User: The target is the glycine cleavage system H protein.

Target sequence: MNTPKELRYTKEHEWVRVEGENVRIGITDYAQSELGDIVFVELPEVGAEVTANEPFGSVESVKTVSELYAPISGTVVEVNEALNDHPEYVNESPYDKAWMIVVKPNDLSEIDNLLTAEQYEAMINEG

Starting minibinder: SEEELYNRMKRDLRILVRKLARLNQLLAKRARGERLSREEREEIERLKREIRELIPILRREIAESRAMSDKYEWFVEPMEKVIAAAEEALRQ

In silico complex, binder last:
């Protein structure tokens, strides 16, 4: 499993990359491997508010539907529209092509509540 | 139009995917030996009925799409995978 060391992670398998004052969010390589072939990604609109630990969207696979949980509270400033026609990018390129939203956080210090790559790897290996 | 059919296929497939996900959740609970409530048992039978009704609708849409062109074949292939998974769940 690929778990980039520079990212932060949630217990619900979202990754977070800090980009200046904003954060970029997607799901991990582990998550996509467990879900199987992705057929739909449902994302909020630009301008939507998201709340930490509450759903912001969903991924739908041939196996199951999984909610996407916001790692941090803030306002959505970008949405990856390519996932409407290319949901398979989630399987093929979870950390590059398949970023999902960019959020301007209400309080960037909330990132400190998230798991490091080492903590996330320990969690998924205990399971 | 072909785009209108594609939008309809997306809507109908999403309905099936969500019903199938819930059905699989309940079937997995049963397979683990967990006790299902009366409501859960009734939900299984309702979901199976609804899924049985959806499958021929999606199959007609697939056939219609292929008769028009191969423009949306990239989407039709995942549709067939979901239908196969639904048929497997109905046997349980």
């Amino acid at each position: 499993m690929n778990t980039p060391k520079e990212l932060r992670y949630t217990k619900e398998h979202e990754w977070v990359r800090v980009e200046g004052e904003n954060v970029r969010i997607g799901i991990t390589d582990y998550a996509q491997s467990e879900l199987g072939d992705i057929v739909f990604v449902e994302l909020p609109e630009v301008g939507a508010e998201v709340t930490a630990n509450e759903p912001f969207g969903s991924v739908e696979s041939v196996k199951t539907v999984s909610e996407l949980y916001a790692p941090i509270s803030g306002t959505v400033v970008e949405v990856n529209e390519a996932l409407n026609d290319h949901p398979e990018y989630v399987n093929e390129s979870p950390y590059d092509k398949a970023w999902m939203i960019v959020v301007k956080p209400n309080d960037l210090s909330e990132i400190d509540n998230l798991l490091t790559a080492e903590q996330y790897e320990a969690m998924i290996n205990e399971g | 139009s072909e785009e209108e059919l594609y939008n309809r296929m997306k809507r109908d497939l999403r309905i099936l995917v969500r019903k199938l996900a819930r059905l699989n959740q309940l079937l997995a609970k049963r397979a683990r030996g967990e006790r299902l409530s009366r409501e859960e048992r009734e939900e299984i039978e309702r979901l199976k009925r609804e899924i049985r009704e959806l499958i021929p609708i999606l199959r007609r849409e697939i056939a219609e799409s292929r008769a028009m062109s191969d423009k949306y074949e990239w989407f039709v292939e995942p549709m067939e995978k979901v239908i196969a998974a639904a048929e497997e769940a109905l046997r349980q």

Model: All structures and outcomes here are computed predictions, with no experimental check.

User: What happens with histidine in place of the binder's Phe75 and isoleucine in place of Val82?

Model: The pair brings a large predicted loss. In the starting design, these third-helix residues rest against the target's Phe40 and Val62, respectively. The variant has no reliable placement on the target. Histidine is more polar and isoleucine bulkier than what they replace, so either could disturb a nonpolar contact.

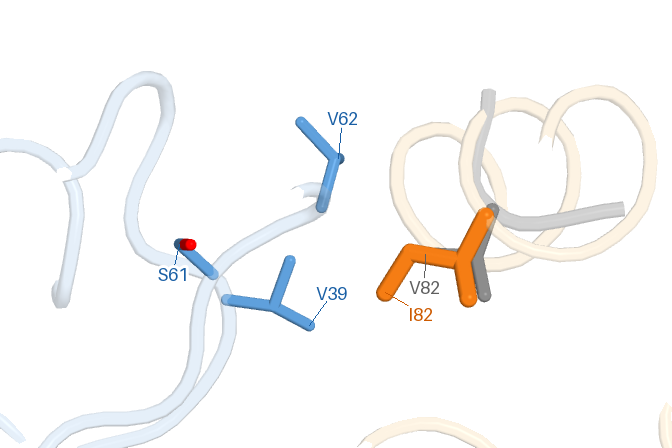
Isoleucine in place of Val82 near target Val39, Ser61 and Val62, with the old side chain gray, the new one orange and target residues blue. Only one of the repeated predictions is pictured each time, with dashes for its possible hydrogen bonds; the text goes by what most predictions agree on, which may be fewer bonds.

User: And methionine in place of Lys10, with glutamine in place of Arg14?

Model: That is a predicted loss. Both original residues, on the first helix, lie against the target's Phe40, and Arg14 forms salt bridges with its Glu42 and Glu60. The swaps remove two positive charges near an acidic patch, but the variant's docking is uncertain and neither can be singled out.

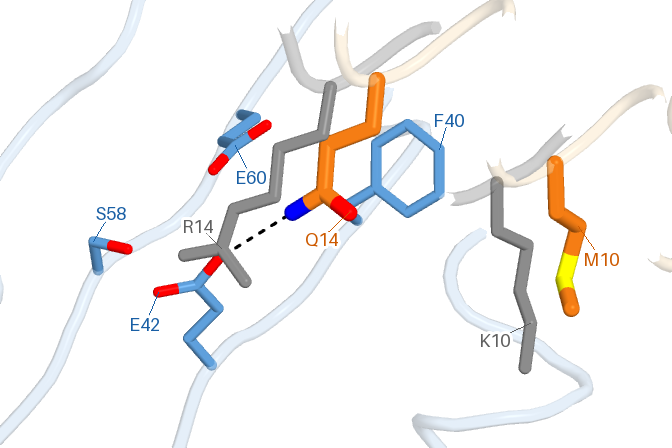
Methionine in place of Lys10 and glutamine in place of Arg14, with target Phe40, Glu42 and Glu60.

User: What about arginine in place of Lys10 and threonine in place of Arg14?

Model: The predicted loss is large, with no dependable binding position. Arginine keeps the charge at 10, while threonine is short, branched and less suited to a helix. It may fail to reach the target glutamates, though the pair doesn't isolate that effect.

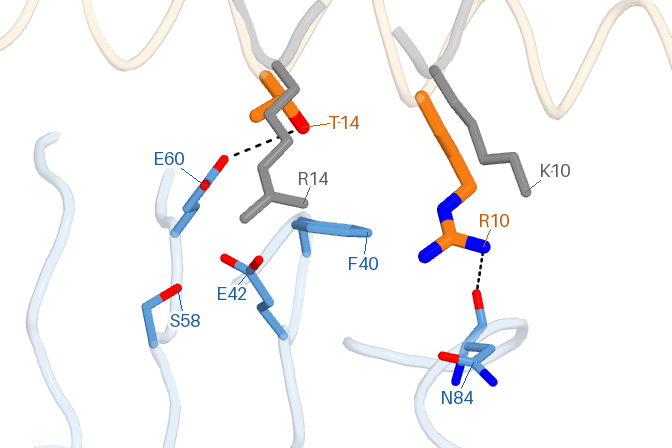
Arginine in place of Lys10 and threonine in place of Arg14, with target Phe40, Glu42, Glu60 and Asn84.

User: How does tryptophan in place of Val82 fare?

Model: It gives a large predicted loss, so the starting design remains the running best. Val82 sits against the target's Val62, and with tryptophan no convincing complex emerges. The bulky rings probably need more room than this spot offers.

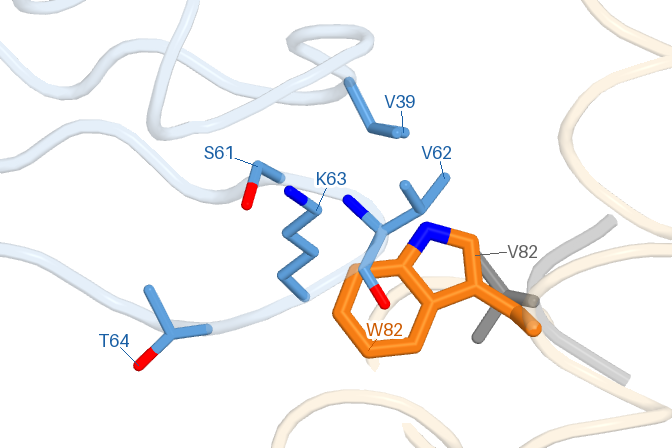
Tryptophan in place of Val82, with target Val39, Ser61 and Val62.

User: What does arginine in place of Pro78 do?

Model: It yields a predicted gain and becomes the running best. Proline, in the third helix, touched only the target's Val39. Arginine keeps that contact, lies against Pro87, hydrogen-bonds to the backbone of target Asp85 and forms a salt bridge with Glu88. Its length and charge seem well matched to this acidic edge, and removing proline may also steady the helix.

Elsewhere, binder Val17 settles onto target Val39 and Phe40, and binder Leu20 onto Val62. Binder Lys10 and Phe75 leave Phe40, and Lys81 gives up its salt bridge to target Asp37.

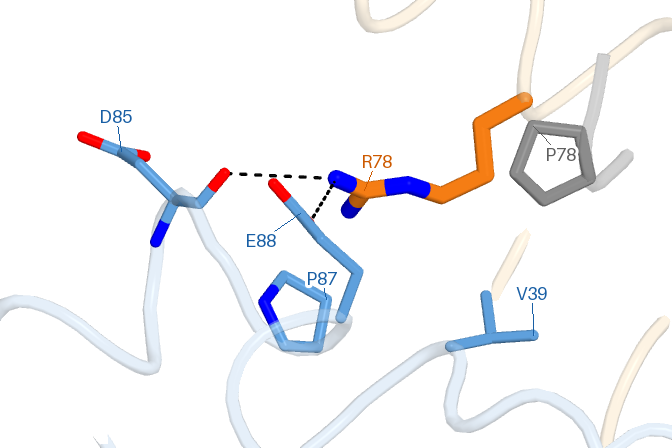
Arginine in place of Pro78, with target Val39, Asp85, Pro87 and Glu88.

User: With Arg78 kept, what about alanine in place of Arg18?

Model: A large predicted loss follows. From the first helix, Arg18 lies along the target's Glu60 and Val65 and pairs with Glu60's charge. Alanine makes no lasting contact. The new packing by binder Val17 and Leu20 also disappears, while Lys10 and Phe75 return to target Phe40, suggesting that Arg18 helps hold the helix in position.

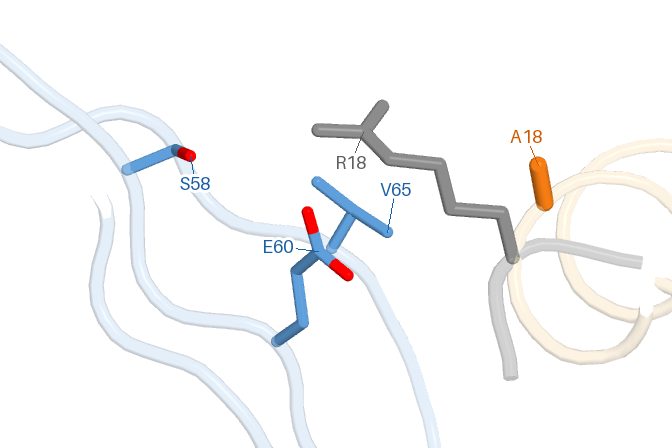
Alanine in place of Arg18, with target Ser58, Glu60 and Val65.

User: And phenylalanine in place of Leu13 together with alanine in place of Arg18?

Model: This too is a large predicted loss, and the binder's placement becomes uncertain. Leu13, on the first helix, had rested on the target's Phe40. Removing Arg18 is costly by itself, so the pair says little about phenylalanine.

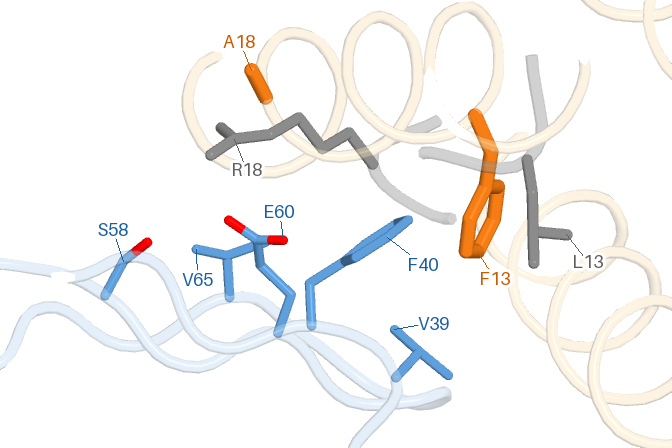
Phenylalanine in place of Leu13 and alanine in place of Arg18, with target Phe40, Glu60 and Val65.

User: Then what about phenylalanine in place of Leu13 alone?

Model: Alone, it is a predicted loss. Phenylalanine meets the target's Phe40 just as leucine does, so the contacts don't explain the drop. A rigid ring may simply fit less well.

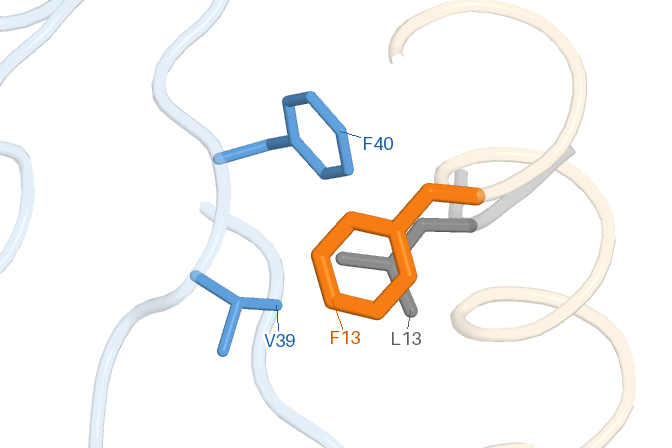
Phenylalanine in place of Leu13, with target Val39 and Phe40.

User: How about glutamine in place of Arg14 alone?

Model: This variant shows a predicted gain and takes over as the running best. Arginine touched the target's Phe40 and formed salt bridges with Glu42 and Glu60. Glutamine stays on Phe40, fits against Glu60 and hydrogen-bonds to both glutamates, so a shorter, neutral amide apparently serves well here. The earlier loss with this swap could reflect Met10 or the absence of Arg78.

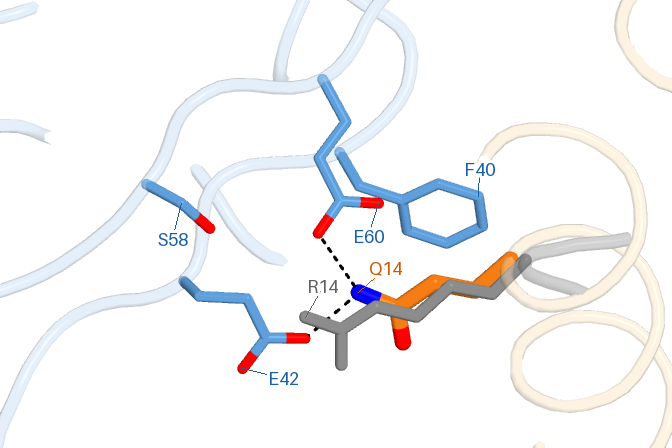
Glutamine in place of Arg14, with target Phe40, Glu42 and Glu60.

User: With Gln14 carried forward, what does asparagine in place of Tyr6 do?

Model: It produces a predicted loss. Tyr6, early in the first helix, leans on the target's Asp85 and hydrogen-bonds to it. Asparagine can also form hydrogen bonds but holds no steady contact here, presumably because it is too short.

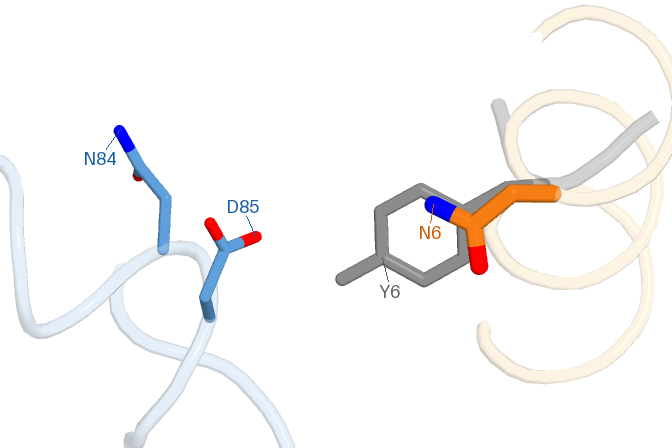
Asparagine in place of Tyr6, with target Asn84 and Asp85.

User: And arginine in place of Lys10 by itself?

Model: A predicted gain makes this the running best. Lysine had a salt bridge with the target's Asp85. Arginine instead lies against Phe40 and Asn84 and hydrogen-bonds to the Asn84 backbone, which its broad, flat tip probably helps it do. Binder Gln25 also gains a hydrogen bond to target Thr64, and Arg78 regains its bond to the target's Asp85 backbone. The earlier loss with Arg10 may therefore have come from Thr14, although the background differed too.

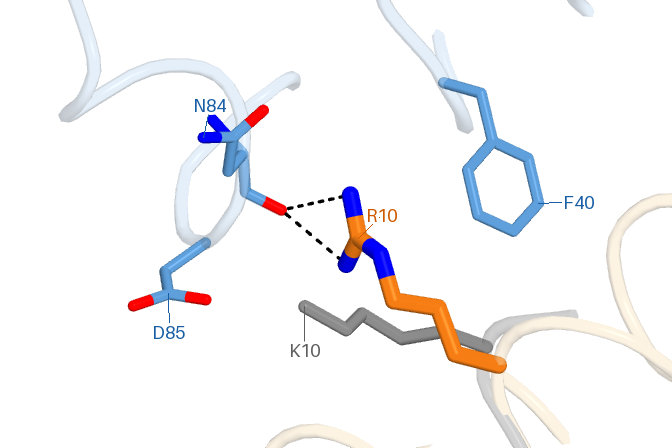
Arginine in place of Lys10, with target Phe40, Asn84 and Asp85.

User: Keeping Arg10, what about glycine in place of Asp70?

Model: The prediction is essentially unchanged, and the swap is not kept. This binder loop position has no steady contact with the target either way. A backbone hydrogen bond appears between binder Ala21 and target Val62, while binder Tyr6 loses its bond to target Asp85.

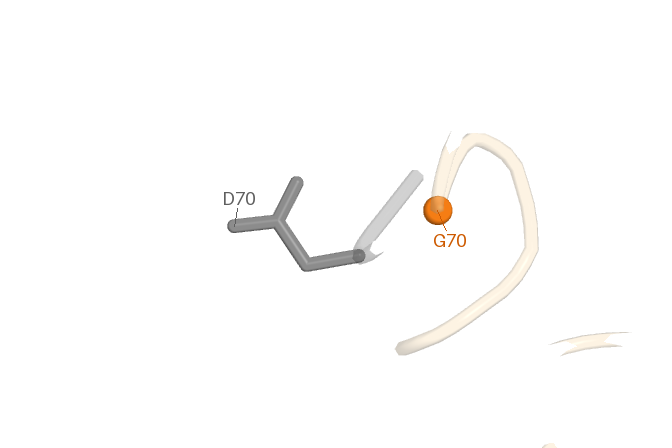
Glycine in place of Asp70, with no target residue near enough to draw.

User: What happens with valine in place of Leu20 and aspartate in place of Ala85?

Model: Together they give a predicted gain, and both enter the running best. On the first helix, Val20 keeps leucine's contact with the target's Val62. On the third, the binder's new Asp85 reaches Val62, where alanine had no steady contact. Binder Ala21 now touches it too, while Gln25 loses its bond to target Thr64. A closer fit around the Val62 loop may explain the gain, but neither swap can take the credit alone.

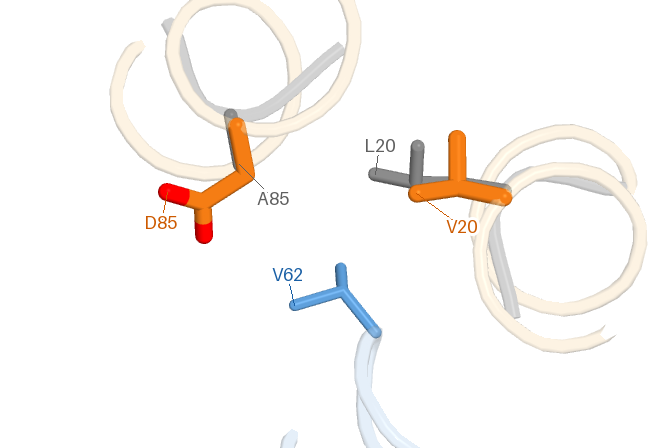
Valine in place of Leu20 and aspartate in place of Ala85, with target Val62.

User: From there, how does aspartate in place of Arg18 fare?

Model: The result is a large predicted loss, with no trustworthy docking. Arg18 lay against the target's Glu60 and formed a salt bridge with it. Aspartate is short and would likely be repelled. As with alanine, losing the long, positive side chain appears costly.

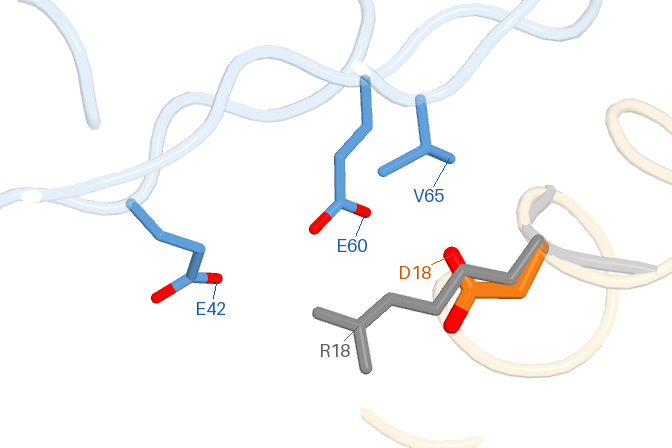
Aspartate in place of Arg18, overlaid on the earlier design's pose, with target Glu42, Glu60 and Val65.

User: What about methionine in place of Ala21?

Model: Methionine causes a large predicted loss. Ala21 tucks the first helix against the target's Val62 and Thr64, and the variant finds no clear binding position. The longer side chain probably crowds that loop.

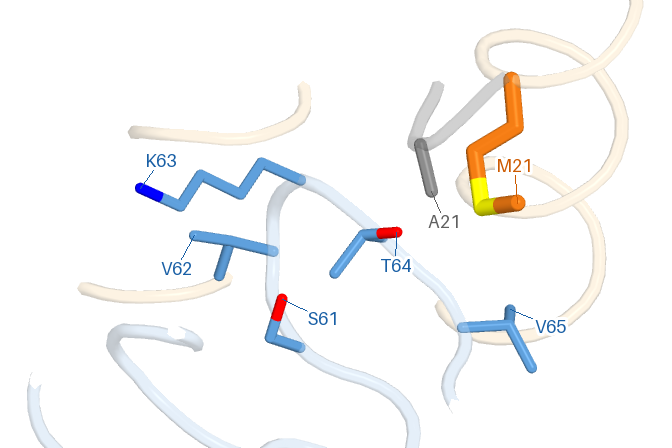
Methionine in place of Ala21, with target Val62, Lys63 and Thr64.

User: And valine in place of Leu13?

Model: That comes out as a predicted loss. Valine still touches the target's Phe40, but binder Val17 loses contact with Glu60 and binder Val82 with Val62, despite a restored salt bridge from binder Lys81 to target Asp37. Since both smaller and larger replacements fall short, leucine's shape seems to suit this spot.

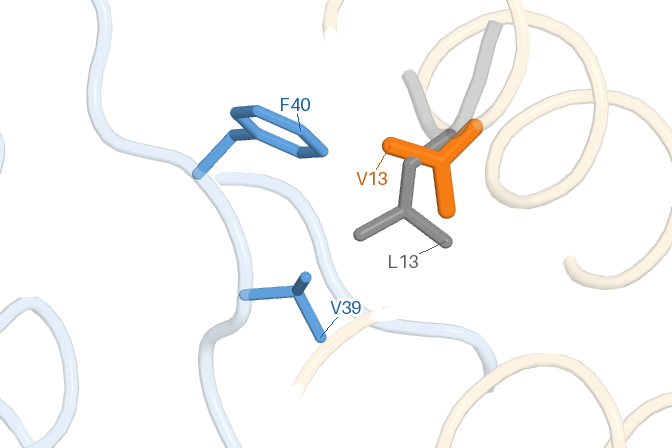
Valine in place of Leu13, with target Val39 and Phe40.

User: What does isoleucine in place of Val17 do?

Model: It leads to a large predicted loss. Val17, midway along the first helix, nestles among the target's Val39, Phe40, Glu60 and Ser61. Isoleucine only grazes Val39, Ser61 and Val62, while binder Arg18 loses its packing against Glu60 and Ala21 against Val62. One extra carbon may be enough to push the helix out of its seat.

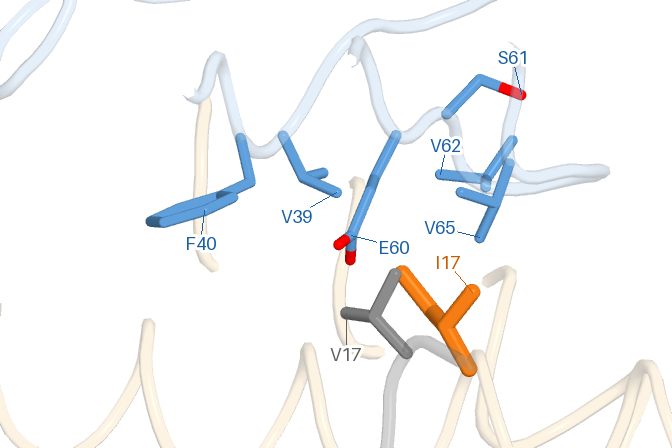
Isoleucine in place of Val17, with target Val39, Phe40, Glu60, Ser61 and Val62.

User: How about lysine in place of Arg78?

Model: There is no appreciable predicted change, and arginine stays. Lysine keeps the hydrogen bond to the target's Asp85 backbone and the salt bridge with Glu88, but not the packing against Val39 and Pro87. This suggests that reach and positive charge matter more here than that packing.

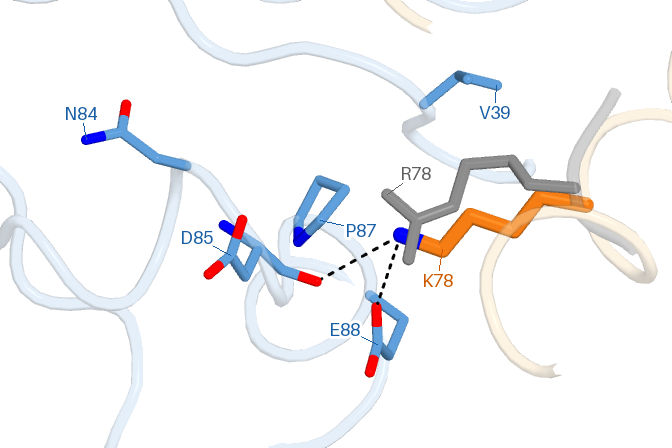
Lysine in place of Arg78, with target Val39, Asp85, Pro87 and Glu88.

User: Which design is best overall, and what does this target want from a binder?

Model: The best carries Arg10, Gln14, Val20, Arg78 and Asp85. It is a large predicted gain over the start, with a confidently modelled interface.

Final sequence: SEEELYNRMRRDLQILVRKVARLNQLLAKRARGERLSREEREEIERLKREIRELIPILRREIAESRAMSDKYEWFVERMEKVIADAEEALRQ

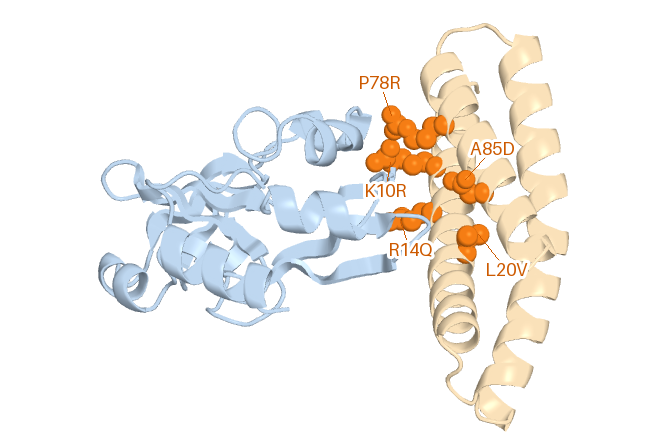
The whole final complex, with the target pale blue, the binder pale orange and side chains that differ from the start as orange spheres.

The predictions favor closely fitted nonpolar side chains from the binder's first and third helices over the target's Val39, Phe40 and Val62: leucine at 13, valine at 17 and 82, and alanine at 21. Valine at 20 and aspartate at 85 are favored as a pair around target Val62.

Around that core, they favor polar side chains long enough to reach their partners. Binder Arg18 pairs with target Glu60, Gln14 bonds to Glu42 and Glu60, and Arg10 bonds to the Asn84 backbone. Arginine or lysine at 78 reaches the target's Glu88 and Asp85 backbone, and tyrosine is preferred to asparagine at 6.

They argue against extra bulk at 17, 21 or 82, a larger or smaller residue at 13, proline at 78, and a short neutral or acidic side chain at 18.